The target was a KTSC domain-containing protein from Rhizobiaceae.

Target sequence: MHRIAVSSRLIAEIAYDPDRQHLDVTFQDGVVRELAQVPTKTVSGLLTATSPGSYYMTYIRKVFPRRDGTAASQSARTA

Starting nanobody, numbered sequentially along the chain: QVQLVESGGGLVQAGGSLRLSCAASGSIGSFSIMGWYRQAPGKQRELVATIDFDGDIKYADSVKGRFTISRDNAKNTVYLQMNSLKPEDTAVYYCRHILERSSYLADYWGQGTQVTVSS

The predicted pose of the binder on its target:
């Protein structure tokens, strides 16, 4: 998955699949949030914002559904 | 494979003008964000201007009213018209394209072009 670095105290990088509208946000502490139903225009806003961290907190955080449990939770489960 | 080719930098006196251009080689999808960033010695790279796939434009406050971004989608080229240049505009200017590839977004940067504004 191709990653785009973000200049932010909060966000290190993102990866986005425009066909599925899946946005992965990697924070500076290494935590990854996997989001669904994120429009391309929202991702454009994040990538062109003067403060990407503020943009995330205002327009992305708690707005879009998460598409996974945790990585540890998924690793512990069997199909 | 996408390569970005910048041109138009140089030395100019304060109050002068320069026009930067940046052409992307290769085929480009419908999603694009094109823009210009700059980095002065000892400073972090900063956004100067961007234009997205809807034609929405953003400028840094320090350049509003003096710089104009535009694009030619048929040529995959973005332009930066820089008027009323000041010594504080001296920097290496980088072209950036964020483009859709298959099922992901790819981030491409140019090599940079020097702009020097003498007082």
């Amino acid at each position: 998955m191709h990653r785009i670095a973000v200049s932010s105290r909060l966000i290190a990088e993102i990866a986005y699949d425009p066909d599925r509208q899946h946005l992965d946000v990697t924070f500076q502490d290494g935590v990854v949030r996997e989001l669904a139903q994120v429009p391309t225009k929202t991702v454009s806003g994040l990538l062109t914002a003067t403060s990407p961290g503020s943009y995330y907190m205002t327009y992305i955080r708690k707005v879009f559904p998460r598409r996974d449990g945790t990585a540890a939770s998924q690793s512990a489960r069997t199909a | 494979q996408v390569q970005l080719v910048e041109s138009g930098g140089g030395l100019v006196q304060a109050g002068g003008s320069l026009r930067l251009s940046c052409a992307a080689s290769g085929s480009i999808g419908s999603f694009s964000i094109m823009g210009w960033y700059r980095q002065a010695p000892g400073k972090q790279r900063e956004l100067v201007a961007t234009i997205d796939f809807d034609g929405d434009i953003k400028y840094a406050d320090s350049v509003k009213g003096r710089f104009t971004i535009s694009r030619d989608n048929a040529k995959n080229t973005v332009y930066l018209q820089m008027n009323s240049l000041k010594p504080e505009d001296t920097a290496v200017y980088y072209c950036r394209h964020i483009l859709e590839r298959s099922s992901y977004l790819a981030d491409y940067w140019g090599q940079g072009t020097q702009v020097t504004v003498s007082s």

All structures and binding outcomes here were computed, and experiments might show something different.

Once L105Y was in the sequence, predicted affinity was far lower than for the starting design, which served as the reference until a mutant bettered it. In CDR3, L105 had nestled against target I4, Y16 and P18, with a backbone hydrogen bond to the strand residue Y16. The mutant had no reliable binding pose, perhaps because tyrosine was too bulky for this spot.

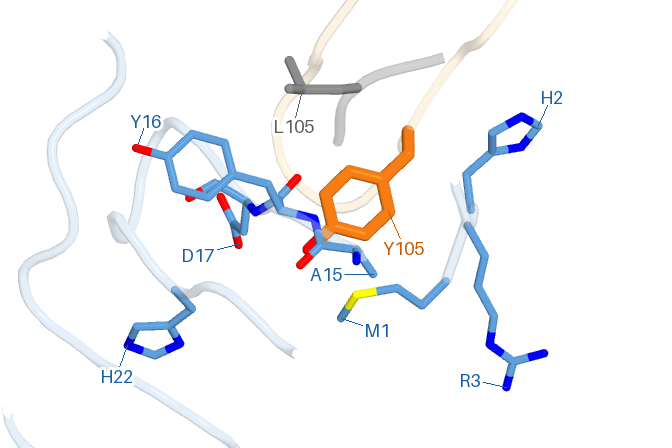
L105Y laid onto the reference pose near target H2, Y16 and D17, with the old side chain gray, the new one orange and target residues blue. Here and below, any dashes link polar atoms that lie close in one sampled model; the text follows the consensus of the predictions, so the two can differ.

With R96N in place, the binder was predicted to hold the target far more loosely. R96, in CDR3, had only grazed target I4, A5 and L47, yet the asparagine mutant could not be placed with confidence. Such light contacts did not explain the loss; the arginine may have supported the shape of its own loop.

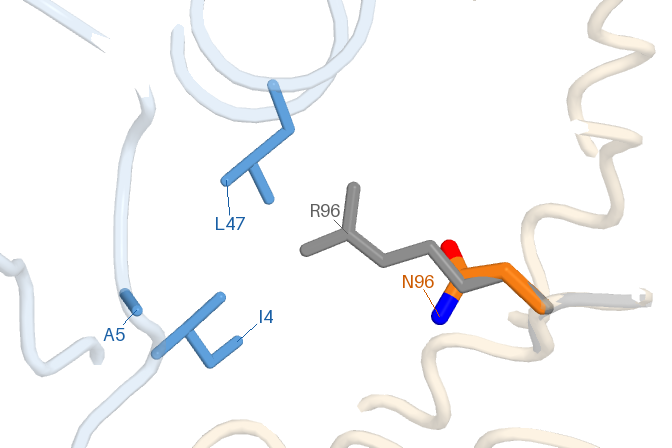
R96N laid onto the reference pose near target I4, A5 and L47.

For S103E, the computed call was worse. This CDR3 serine had brushed the target from Y16 to D19, whereas glutamate brushed only Y16 and D17. A negative charge close to the target's acidic D17 and D19 was a plausible cause.

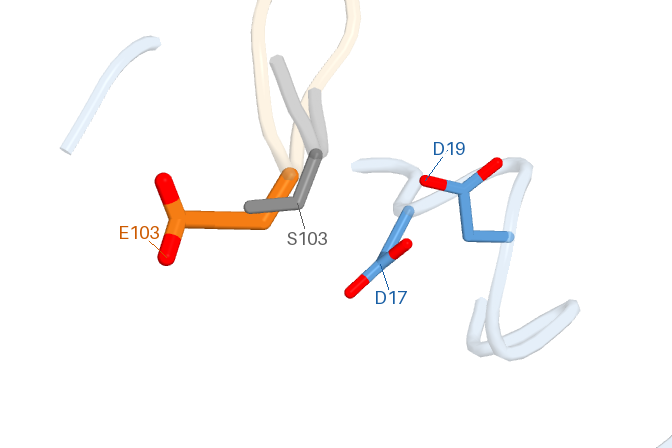
S103E beside target D17 and D19.

Introducing I98Y into the binder sharply lowered its predicted affinity. I98, in CDR3, had made a hydrophobic contact with L47 on the target's helix. With tyrosine, no dependable complex emerged, suggesting that a large ring with a polar tip could not reproduce the fit of isoleucine.

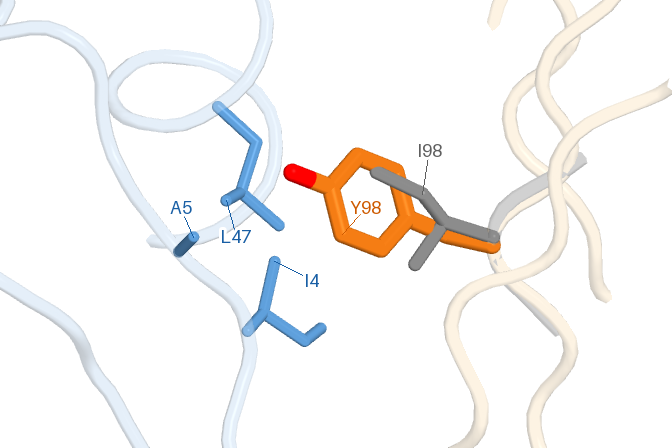
I98Y laid onto the reference pose near target I4, A5 and L47.

Once D52G was in the sequence, modelled affinity was lower. D52, in CDR2, had formed a salt bridge with target K41 and a hydrogen bond with target S44; glycine scarcely reached S44. The pose shifted, bringing binder F31 against target H2 and P18 and letting binder Y37 hydrogen-bond to the backbone of target T48. Meanwhile target K41 lost its packing with binder F53 and its salt bridges with binder D54 and D56. The acid at 52 thus appeared to hold its neighbours in position too.

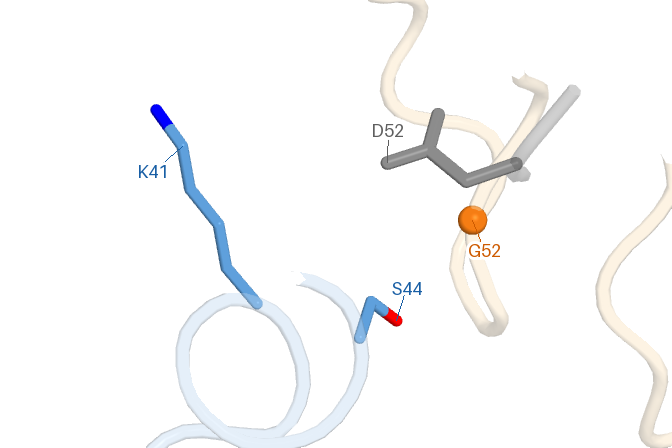
D52G beside target K41 and S44.

Carrying L105F, the binder was expected to bind far more loosely. Leucine's contacts with target I4, Y16 and P18 gave way to an uncertain pose. Phenylalanine lacks tyrosine's hydroxyl, so their shared failure pointed to the aromatic ring itself.

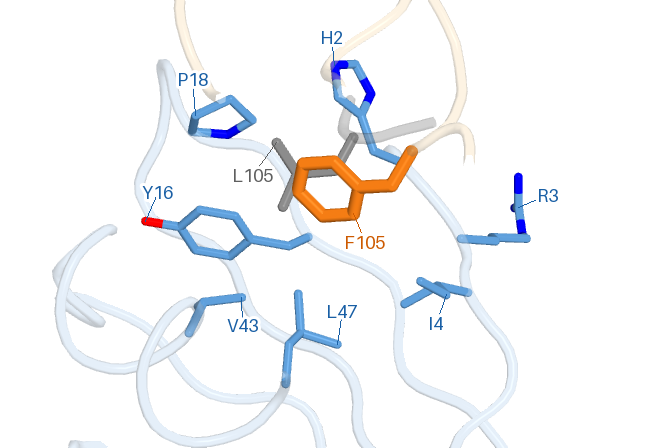
L105F among target residues including I4, Y16 and P18.

For I98Q, the prediction was far worse. Glutamine put a polar amide where isoleucine had met target L47, and no credible pose was found. Losing a well-fitted hydrophobic contact probably mattered.

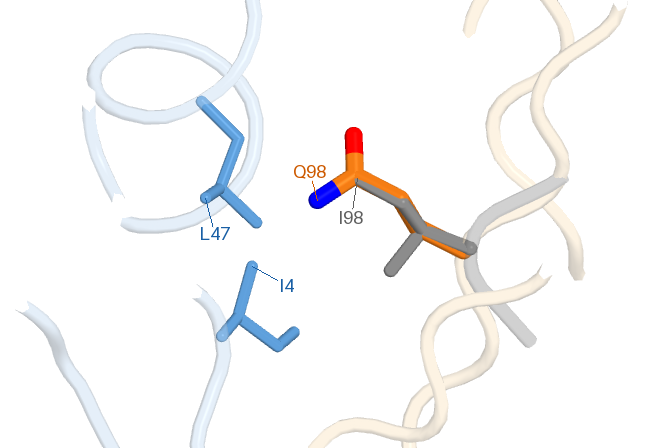
I98Q laid onto the reference pose near target I4 and L47.

Introducing D107P lowered the binder's computed affinity. Proline at this CDR3 position rested on target I4, as aspartate had. Binder R96 even gained a hydrogen bond to the backbone of target L47, and binder I98 gained contact with target I4. The contacts did not account for the decline, a reminder that a busier interface need not be a better one.

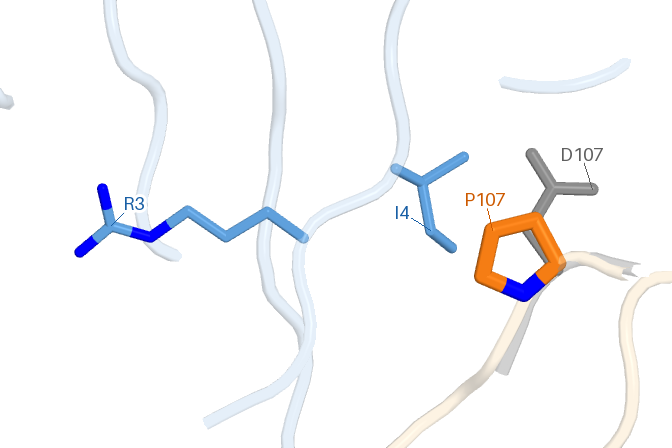
D107P beside target R3 and I4.

Once D107I was in the sequence, predicted affinity was much lower. A hydrophobic side chain might have seemed a natural partner for target I4, against which D107 had lain, but the mutant had no trustworthy pose. Together with the proline result, this suggested that aspartate's polarity or its effect on loop shape mattered.

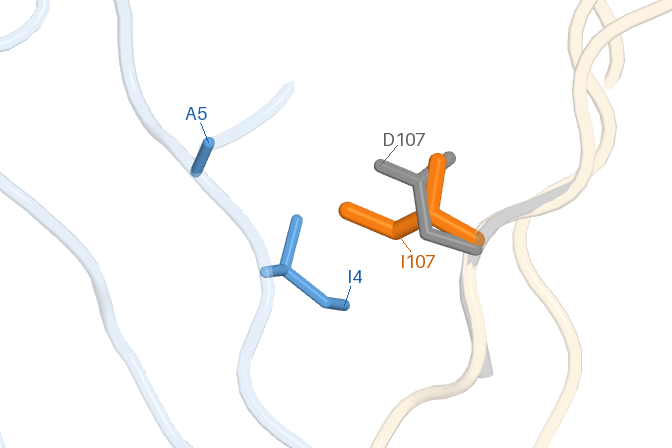
D107I laid onto the reference pose near target I4 and A5.

With F53Q in place, the binder was predicted to bind about as before, and the starting design remained the reference. The CDR2 phenylalanine had covered target T40, K41 and S44, whereas glutamine made no lasting contact. The hydrogen bond from binder D52 to target S44 also went, as did the contact of binder L105 with target P18. Despite its many neighbours, the ring seemed to contribute little overall.

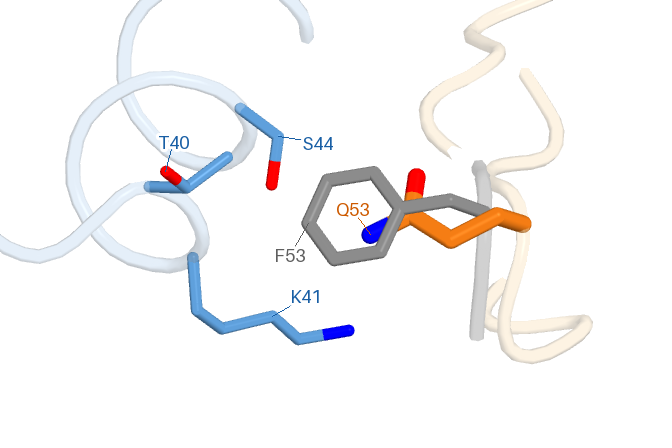
F53Q beside target T40, K41 and S44.

For D52L, the computed call was far worse. Leucine resembles aspartate in shape but could neither pair with the charge of target K41 nor hydrogen-bond to target S44, and the binder's placement became uncertain. This supported the idea that the position needed an acid.

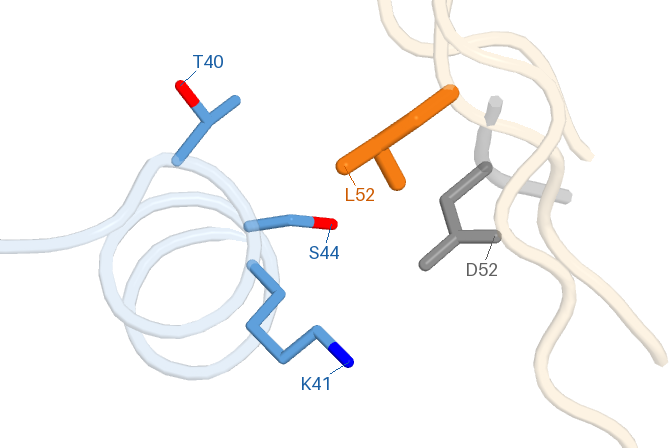
D52L beside target T40, K41 and S44.

Introducing F31I raised the binder's predicted affinity, and this mutant became the reference. F31, in CDR1, had leaned on target T40, while isoleucine had no consistent partner. Binder L105 lost contact with target P18, but binder E100 no longer sat close to the like-charged target D19. Relief of that repulsion may have helped, although the contacts at 31 itself offered no explanation.

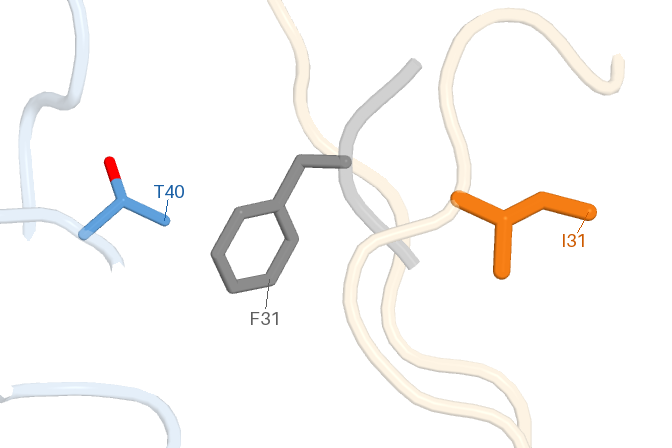
F31I beside target T40.

Once S102Q was added to the F31I reference, expected affinity was lower. The CDR3 serine had skimmed target D17 and D19, and glutamine added only a glancing contact with target P18. These contacts said little about the cause, though a small side chain may have suited the loop better.

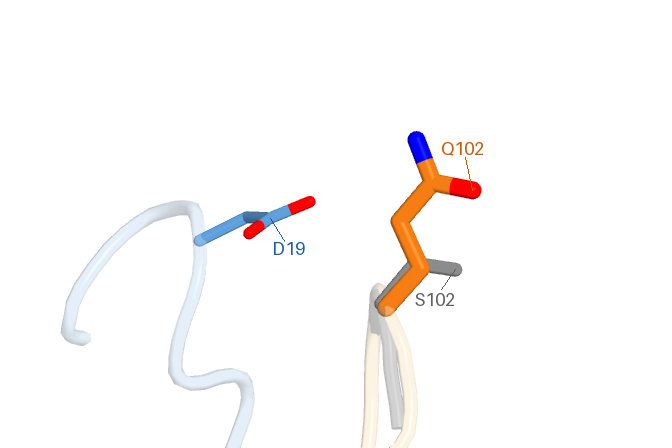
S102Q beside target D19.

With D52E in place, the binder was predicted to bind more tightly, making F31I/D52E the reference. In the F31I design, D52 had offered only its salt bridge with target K41. Glutamate kept that bridge and also packed against and hydrogen-bonded to target S44 and T48. Its extra methylene apparently let the same charge reach along successive turns of the helix. Elsewhere, binder S102 gained a backbone hydrogen bond with target D19, while binder F53 came away from target T40 and K41.

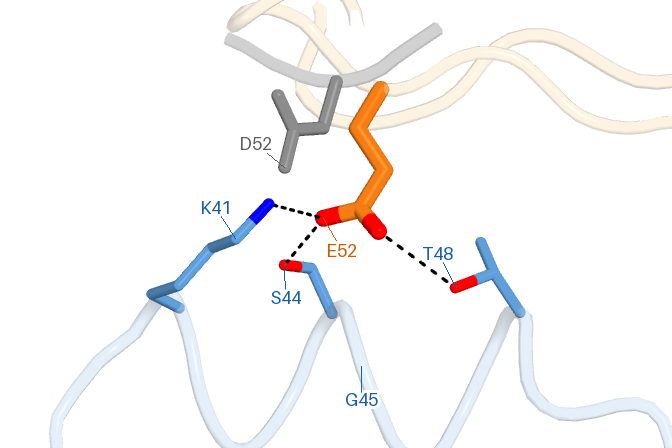
D52E beside target K41, S44, G45 and T48.

For I98D, the prediction was far worse than for F31I/D52E. Isoleucine had still been resting on target L47, and the mutant yielded no convincing complex. Burying a charge against leucine means shedding water without gaining a partner, which probably compounded the loss of fit.

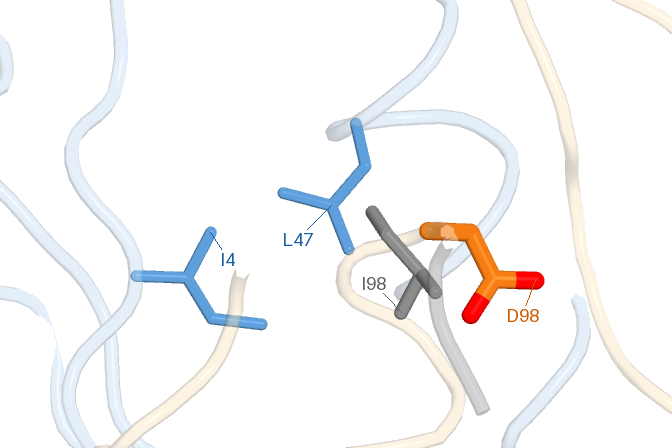
I98D laid onto the reference pose near target I4 and L47.

Introducing Y104H lowered the binder's modelled affinity. Both rings at this CDR3 position lay against target H2, but the mutant lost the hydrogen bond from binder E52 to target T48. The larger tyrosine may have steadied the binder's seating in a way felt across the interface.

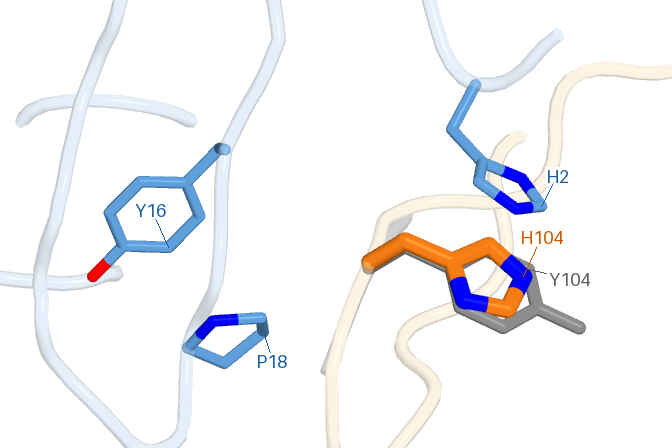
Y104H beside target H2, Y16 and P18.

Once I98L was in the sequence, predicted affinity was far lower. Leucine matches isoleucine in size and is similarly hydrophobic, yet the pose that had set I98 against target L47 was no longer reliably recovered. Since tyrosine, glutamine and aspartate had also failed, the position appeared to depend on isoleucine's particular shape, branched close to the backbone.

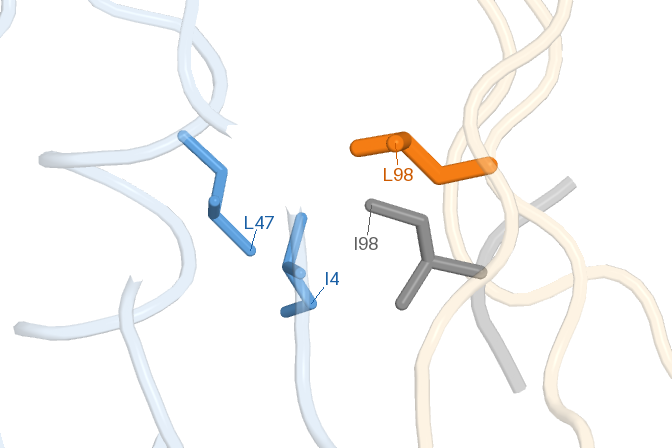
I98L beside target I4 and L47.

Carrying S32F, the binder was expected to bind more tightly, and the mutation was kept. The CDR1 serine had hardly reached target S44, whereas phenylalanine spread over target T40, V43 and S44. Binder F53 settled back onto target T40, K41 and S44, though binder I98 lost its packing with target L47. The new ring probably filled unused space along the helix, burying the hydrophobic V43.

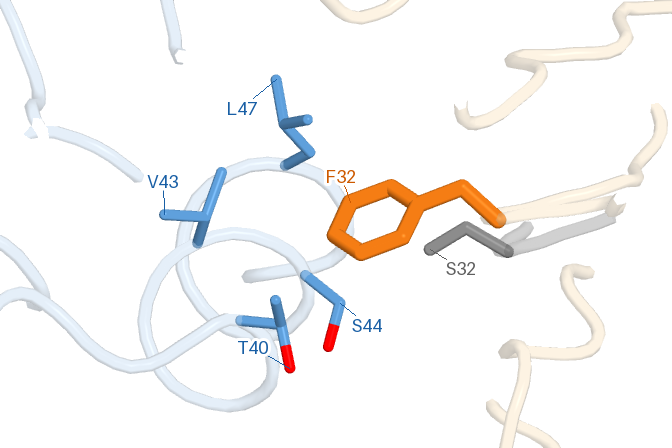
S32F beside target T40, V43, S44 and L47.

The best design was F31I/S32F/D52E, with a confidently modelled interface and far better predicted binding than the start.

Final sequence: QVQLVESGGGLVQAGGSLRLSCAASGSIGSIFIMGWYRQAPGKQRELVATIEFDGDIKYADSVKGRFTISRDNAKNTVYLQMNSLKPEDTAVYYCRHILERSSYLADYWGQGTQVTVSS

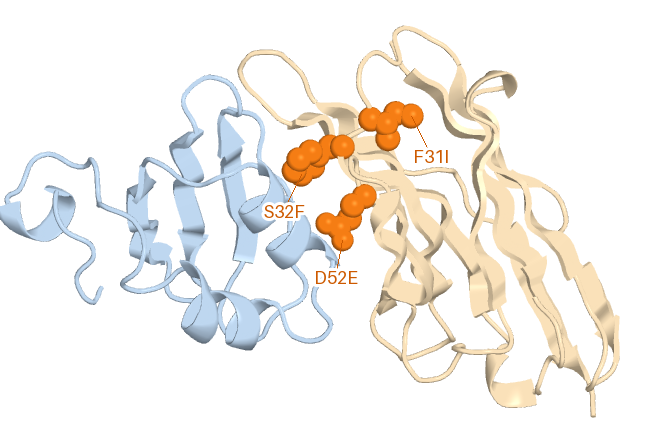
The final complex, with the target pale blue, the binder pale orange and the side chains of F31I/S32F/D52E as orange spheres.

Along the target's helix, the predictions favored a binder that combined charge pairing with close packing. Binder E52, D54 and D56 met target K41, and at 52 glutamate outdid aspartate, while glycine and leucine did poorly. Phenylalanine at binder 32 covered target T40, V43 and S44, and binder I33, L47, T50 and K58, all untested, gathered around target T48. Not every ring was needed: isoleucine was preferred at binder 31, and glutamine was tolerated at 53 in the starting design.

In CDR3, which faced target H2, I4 and the stretch from Y16 to D19, the predictions favored keeping what was there: isoleucine at 98, leucine rather than an aromatic at 105, arginine at 96, tyrosine at 104, aspartate at 107 and small serines at 102 and 103. They disfavored added negative charge near target D17 and D19, and in this loop even a conservative swap, or a change to a residue making little contact, could carry a large predicted cost.